# Mutating a minibinder against a Vibrio IrrE-like protein

The target was an IrrE N-terminal-like domain-containing protein from Vibrio, and the sequence used may represent just one domain of it. Its binding site consisted of a short strand near the C-terminus and the neighbouring helices and loops, which present both hydrophobic and charged side chains.

Target sequence: MVFDAIGNPSTFIDMYWNWKIPVDIEGISHNLGLSVVCDNELNSELEAKLNIANSKSGFKRYDLHLRPSISDEQKRYMIAHVIAYISMHHHSIHEGDANFFTIEDFSLESTSWSIRRCQQLALEYIIPKEAVDYLILKERITDLSALANKLGVSENAVYERLTQLKWLTMSAA

Starting binder, 75 residues long: PLIVRVRDPDGDLVFEFTVSDPARIRRELFTYLEHLADLLEEDPGDERARRLFDEAAAIAERFPDPRIERVLRRR

Folding the sequences together gives this model.
Amino acid sequence: MVFDAIGNPSTFIDMYWNWKIPVDIEGISHNLGLSVVCDNELNSELEAKLNIANSKSGFKRYDLHLRPSISDEQKRYMIAHVIAYISMHHHSIHEGDANFFTIEDFSLESTSWSIRRCQQLALEYIIPKEAVDYLILKERITDLSALANKLGVSENAVYERLTQLKWLTMSAA
Amino acid sequence: PLIVRVRDPDGDLVFEFTVSDPARIRRELFTYLEHLADLLEEDPGDERARRLFDEAAAIAERFPDPRIERVLRRR
């Protein structure tokens, strides 16, 4: 139910974002029924693992296990990506299933359409249009690195988000 | 060189930077075109995304790359 609704990023923003920058994606994940823990015993080839369990009422619970050594910015992106993954796939994943995420699953250069869709939603969750408007138009930040630092995301994530918003243009000399 | 500009909704320049390395130019064009193609797949009537795609595709003619050719075929 809720994961169907947040497939629309406007619904996610309207229902869960408290207008603070950076987006408290870990706090939001708790409200969605997704617990996030650091796991020292993750297989070395994995960045994350998602476990699914049903409650007695059949309500699904999600446990996200992350590598402990990741930066706060990477953690924010990975949680958002997994929320987007659940939004897209929750009808087809079941109790006892494990879903494994490698570094390729979080790569911005993936050829997989499903990975790119998760990336698109994740960026909309953690880089709201209104946050970009505020930082650029009101606070007058004119530097990609400064925007990324304020938003708590990578420069590449900001670059991709600006493309999504159609603020980014190209020309050749 | 490739000039990458960030403009606000009124069209005013916020900042820009230049990419001169041909390998970097091809990478930037590919990722930009792929992202716009994804937007157009979700909303084929997005005229601004279409114009940005077409403009970048014209630039890409000067920078042949198999990844770019793949994304251009999605049109």
């Amino acid at each position: 139910m809720v994961f169907d609704a947040i497939g629309n990023p406007s619904t996610f923003i309207d229902m869960y974002w408290n207008w603070k920058i950076p987006v408290d994606i870990e706090g939001i994940s708790h409200n969605l029924g997704l617990s996030v823990v650091c796991d020292n015993e993750l297989n070395s080839e994995l960045e994350a693992k998602l476990n699914i369990a049903n409650s007695k009422s059949g309500f699904k619970r999600y446990d996200l296990h992350l590598r402990p050594s990741i930066s706060d910015e990477q953690k924010r992106y990975m949680i958002a990506h997994v929320i987007a993954y659940i939004s897209m796939h929750h009808h087809s994943i079941h109790e006892g299933d494990a879903n494994f995420f490698t570094i390729e699953d979080f790569s911005l250069e993936s050829t997989s359409w499903s990975i790119r869709r998760c990336q698109q939603l994740a960026l909309e969750y953690i880089i709201p249009k209104e946050a970009v408007d505020y930082l650029i138009l009101k606070e007058r930040i004119t530097d990609l690195s400064a925007l990324a630092n304020k938003l708590g995301v990578s420069e590449n994530a900001v670059y991709e988000r600006l493309t999504q918003l159609k603020w980014l243009t190209m020309s050749a000399a | 060189p490739l000039i990458v500009r960030v403009r606000d909704p009124d069209g005013d320049l916020v900042f820009e930077f230049t990419v001169s390395d041909p390998a970097r130019i091809r990478r930037e064009l590919f990722t930009y075109l792929e992202h716009l193609a994804d937007l157009l797949e979700e909303d084929p009537g997005d005229e601004r995304a279409r114009r940005l795609f077409d403009e970048a595709a014209a630039i890409a003619e000067r920078f042949p790359d198999p990844r770019i050719e793949r994304v251009l075929r999605r049109r």

In the starting model, the binder's first strand paired with the target's through backbone hydrogen bonds, running from target Trp167 to Ala173. Its second strand covered a largely hydrophobic patch, while its first two helices met the target's helices and C-terminal segment. Every structure and binding outcome described here was predicted by computation rather than measured.

## 1. Leu52→Ala

Leu52, in the binder's second helix, rested against target Lys166 and Thr169. With alanine in its place, predicted affinity fell, and the starting design was retained. Ala52 made no consistent contact with the target. A methyl group was probably too short to fill the space beside the target's strand, although contacts also shifted elsewhere.

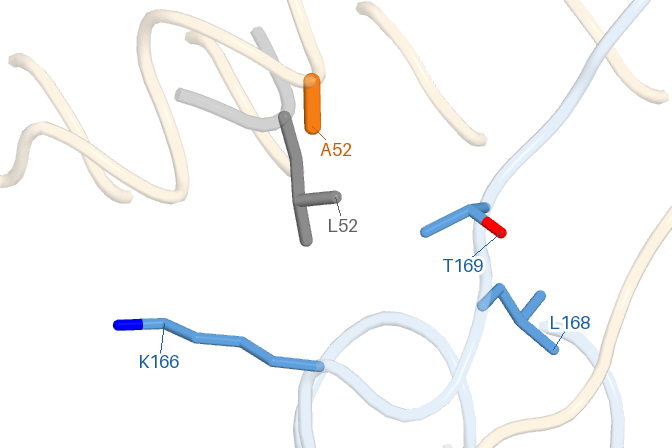
Binder Leu52→Ala, with the old side chain in gray, the new one in orange, and target Lys166, Leu168 and Thr169 in blue. Only one of the repeated predictions is pictured each time, with dashes for its possible hydrogen bonds; the discussion ignores those that don't recur across predictions.

## 2. Arg62→Ala

Further along that helix, binder Arg62 donated a hydrogen bond to the backbone of target Ala173. The alanine mutant scored about level with the starting design and was not kept. It had no lasting target contact at this position, suggesting that a bond between a flexible side chain and the end of the target chain was worth little.

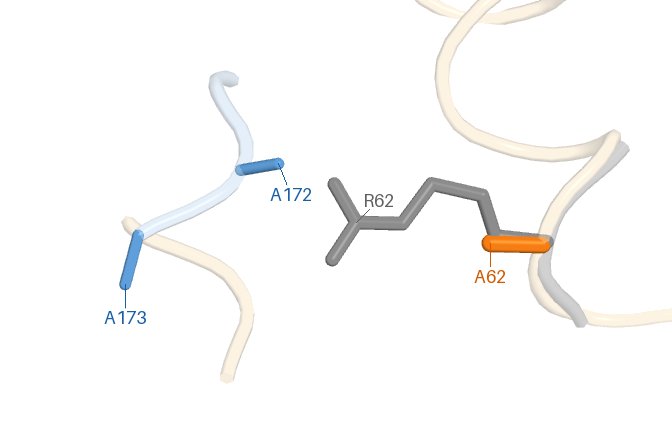
Binder Arg62→Ala beside target Ala172 and Ala173.

## 3. Pro1→Asp

The binder's first residue lay against target Ala173 and shared a backbone hydrogen bond with it. The predicted effect of aspartate was neutral, so proline stayed. Asp1 gave up the packing but preserved the hydrogen bond, and binder Val4 gained a contact with target Tyr159. The proline ring appeared dispensable.

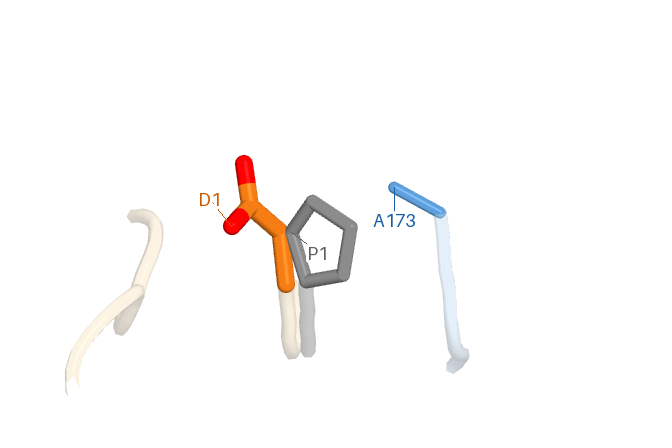
Binder Pro1→Asp next to target Ala173.

## 4. Leu36→Ile

Leu36, in the binder's first helix, touched target Thr163. Changing it to isoleucine left predicted affinity essentially where it was, and the mutation was set aside. Ile36 reached the same threonine, as might be expected of an equally large hydrophobic residue. Other contacts came and went without net effect, including the loss of the hydrogen bond between binder Glu28 and target Tyr159.

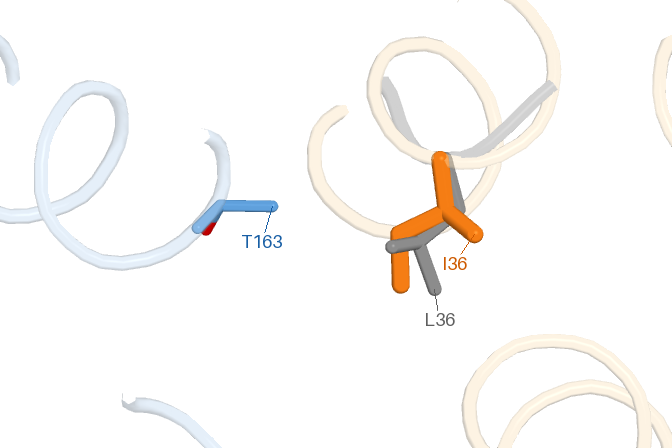
Binder Leu36→Ile with target Thr163.

## 5. Ile3→Val

Binder Ile3 took part in the strand pairing through a backbone hydrogen bond with target Ser171. The valine mutant was predicted to bind about equally well and was not carried forward. Val3 made the same bond. Both residues are β-branched and suit a strand, which probably made them interchangeable where the main chain supplied the contact.

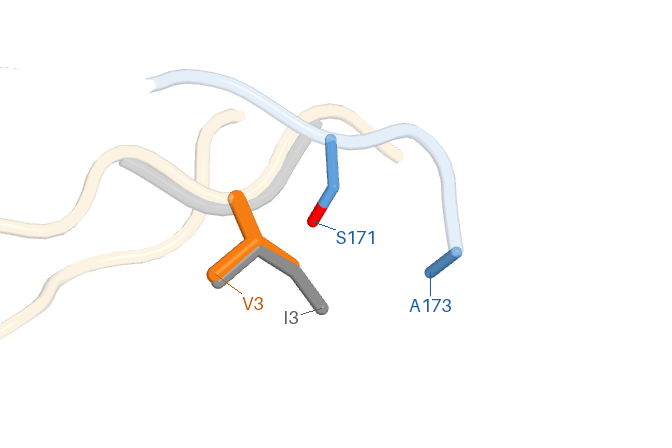
Binder Ile3→Val alongside target Ser171 and Ala173.

## 6. Glu34→Gln

Glu34, on the binder's first helix, lay against target Arg116 and formed a salt bridge with it. With glutamine, the modelled interface improved, and this mutant became the best design so far. Gln34 still leaned on the arginine, though the salt bridge was gone, so the contacts alone did not explain the gain. One possibility is that a neutral amide cost less to withdraw from water, while binder Asp38 already offered the arginine a countercharge.

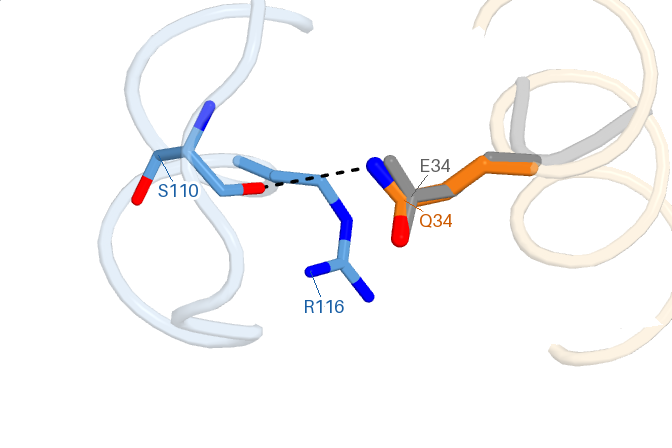
Binder Glu34→Gln near target Ser110 and Arg116.

## 7. Ile59→Leu

From the binder's second helix, Ile59 covered target Met170, Ser171 and Ala172. Leucine made no appreciable difference to predicted affinity relative to the Gln34 design, and isoleucine remained. Leu59 covered the same stretch, so the branching of the side chain seemed unimportant here. Binder Arg62 lost its hydrogen bond to target Ala173, again at no evident cost.

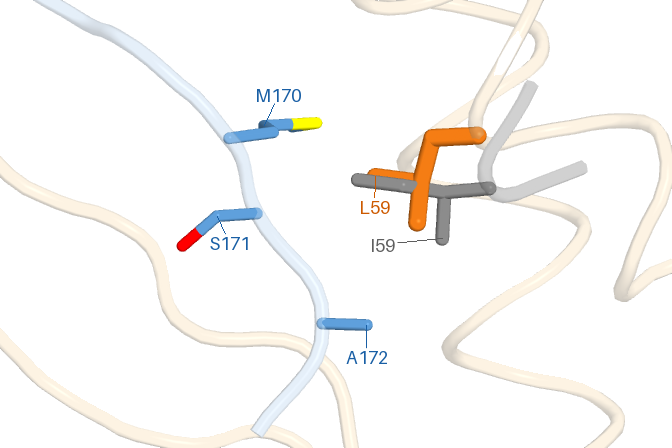
Binder Ile59→Leu with target Met170, Ser171 and Ala172.

## 8. Glu28→Ala

Glu28, in the binder's first helix, was hydrogen-bonded to target Tyr159. Predicted affinity rose when it was shortened to alanine, making Glu28→Ala/Glu34→Gln the best design so far. Ala28 sat against the tyrosine and hydrogen-bonded to it through the binder's backbone. Among other rearrangements, binder Phe15 reached target Ile136 and binder Phe17 reached target Leu144, while some packing around the first strand was lost. The tyrosine's surroundings probably suited a nonpolar neighbour better than a carboxylate.

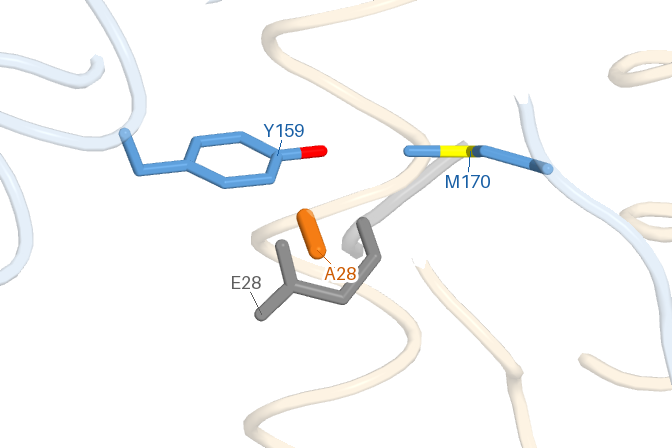
Binder Glu28→Ala beside target Tyr159 and Met170.

## 9. Phe17→Leu

In the double mutant, Phe17 on the binder's second strand was in contact with target Leu144. The leucine version scored below that design and was dropped. Leu17 only grazed Leu144, and binder Phe15 lost its contact with target Ile136. Hydrophobic character alone was apparently insufficient, and the patch may have needed the reach and broad face of the ring.

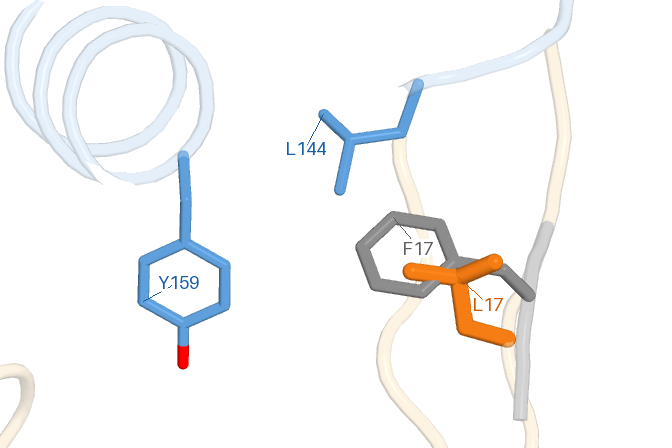
Binder Phe17→Leu with target Leu144 and Tyr159.

## 10. Arg7→Gln

Arg7, in the binder's first strand, paired with the backbone of target Trp167 and also hydrogen-bonded to target Thr169. Glutamine was predicted to bind neither better nor worse, leaving the best design so far unchanged. Gln7 reproduced both bonds, which suggested that neither depended on a positive charge.

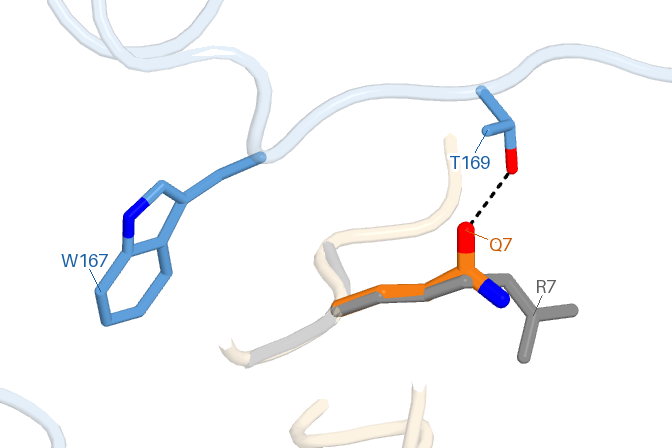
Binder Arg7→Gln alongside target Trp167 and Thr169.

## 11. Ala28→Ile

Binder Ala28, with its packing and backbone hydrogen bond to target Tyr159, was next replaced by isoleucine. The modelled interface deteriorated sharply, and alanine was kept. Ile28 retained both interactions, but binder Val4 lost touch with target Tyr159, binder Phe15 with target Ile136, and binder Arg27 with target Asn156. New contacts, such as binder His35 with target Glu160, did not compensate. A β-branched residue carries its bulk close to the helix backbone and may have disturbed how the binder sat.

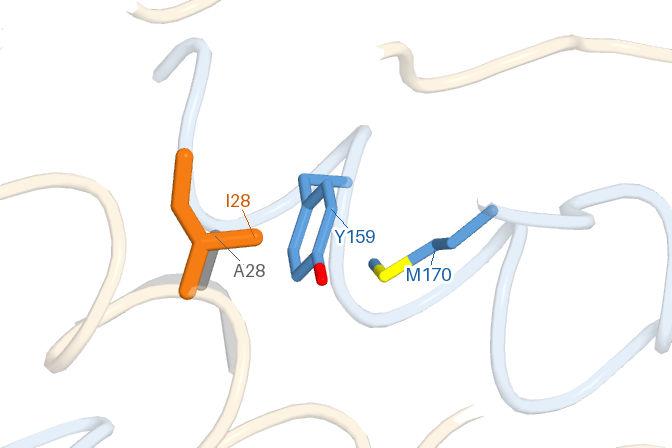
Binder Ala28→Ile near target Tyr159 and Met170.

## 12. Ala28→Phe

Phenylalanine was then tried in place of the same alanine facing target Tyr159. Predicted affinity held roughly steady, and Ala28 stayed. Phe28 maintained the packing and the backbone hydrogen bond, with no contact changes elsewhere. Size alone therefore could not account for the isoleucine result. Phenylalanine branches farther from the backbone and could presumably turn its ring into available space.

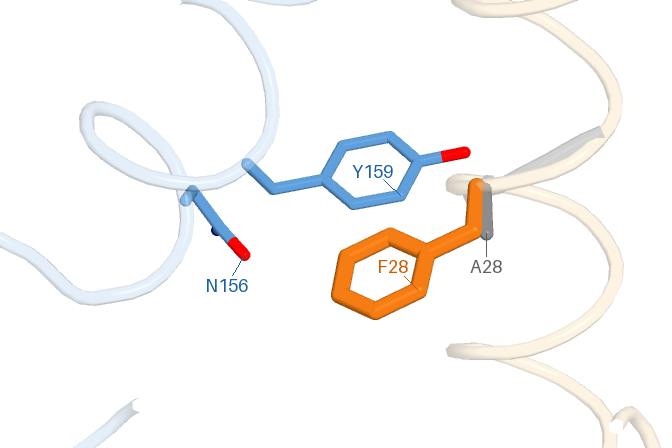
Binder Ala28→Phe with target Asn156 and Tyr159.

## 13. Arg27→Glu

In the best design so far, Arg27 on the binder's first helix formed salt bridges with target Glu109 and Glu160 and lay against target Asn156. Reversing its charge had a negative predicted effect, and the mutation was discarded. Glu27 hydrogen-bonded to Asn156, but both salt bridges were lost. A carboxylate near these acidic target residues was probably also repelled.

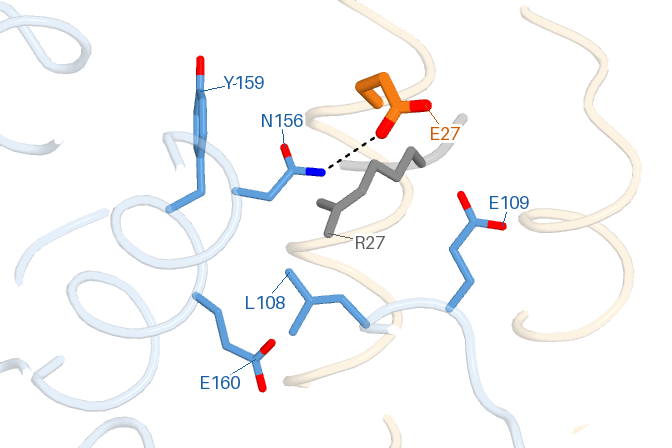
Binder Arg27→Glu among target Glu109, Asn156 and Glu160.

## 14. Arg27→His

Histidine was also substituted for the binder arginine that bridged target Glu109 and Glu160. This mutant was predicted to bind worse than the best design so far, so arginine remained. His27 touched and hydrogen-bonded to Glu109 but made neither salt bridge, and binder Gln34 lost a hydrogen bond to target Arg116. Since histidine is shorter and mostly neutral, avoiding repulsion seemed not to be enough. The position likely benefited from both reach and positive charge.

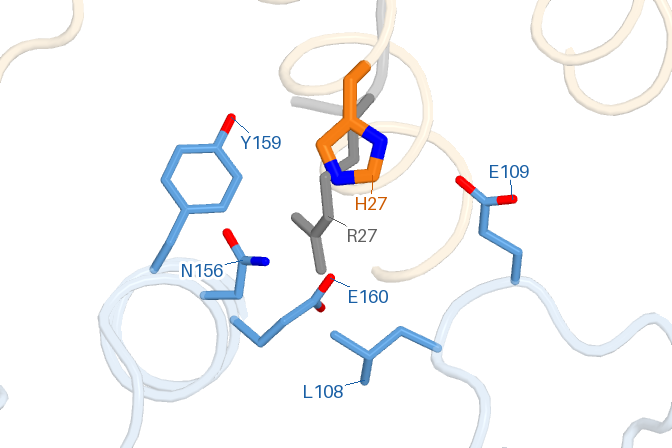
Binder Arg27→His with target Glu109, Asn156 and Glu160.

## 15. Arg48→Phe

Arg48, in the binder's second helix, donated a hydrogen bond to the backbone of target Lys166. The phenylalanine mutant scored on a par with the best design so far and was not adopted. Phe48 rested against the lysine, which also gained a salt bridge with binder Asp46. These interactions may have roughly offset the lost bond.

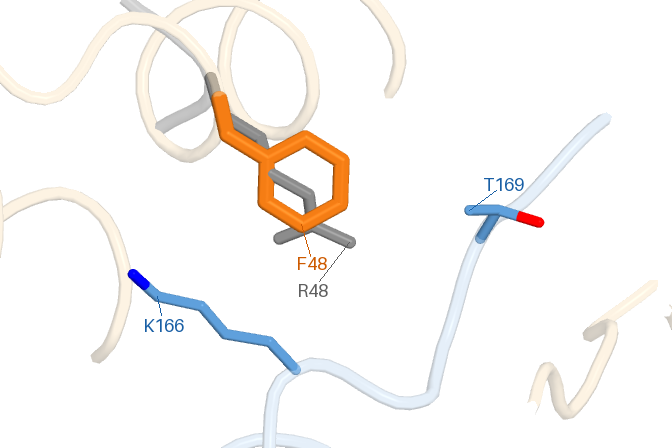
Binder Arg48→Phe beside target Lys166 and Thr169.

## The final design and what the target wants

The best design overall was Glu28→Ala/Glu34→Gln. It was predicted to bind far better than the starting design, and its interface was modelled with confidence.

Final sequence: PLIVRVRDPDGDLVFEFTVSDPARIRRALFTYLQHLADLLEEDPGDERARRLFDEAAAIAERFPDPRIERVLRRR

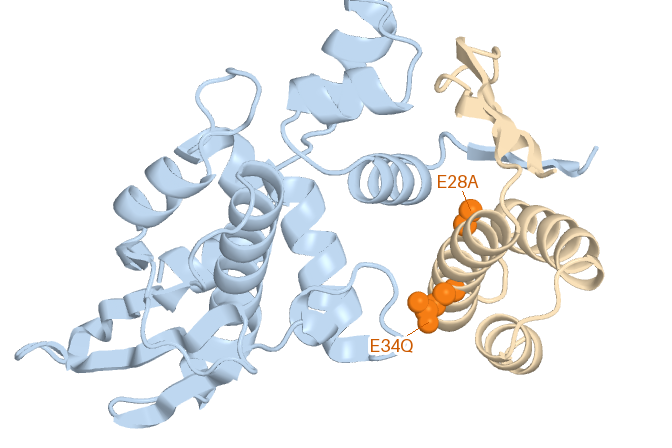
The final complex, with the target in pale blue, the binder in pale orange, and the side chains from Glu28→Ala/Glu34→Gln as orange spheres.

The predictions favor a binder whose first strand pairs with the target from Trp167 to Ala173. Those bonds came from the backbone of binder residues 1, 3, 5 and 7, and the substitutions tried at 1, 3 and 7 were tolerated. Around that pairing, the models favor hydrophobic side chains large enough to reach the target: an aromatic ring at binder position 17 for target Leu144, and leucine at 52 for target Thr169. The changes tried at binder positions 36, 48, 59 and 62 mattered little.

On the binder's first helix, the predictions favor a long, positive side chain at 27 between target Glu109 and Glu160, alanine or phenylalanine at 28 against target Tyr159, and neutral glutamine at 34 beside target Arg116. They argue against shrinking binder residue 17 or 52, against histidine at 27, and especially against β-branched isoleucine at 28. They also disfavor glutamate at binder positions 27, 28 and 34, even though it made a hydrogen bond or salt bridge at each.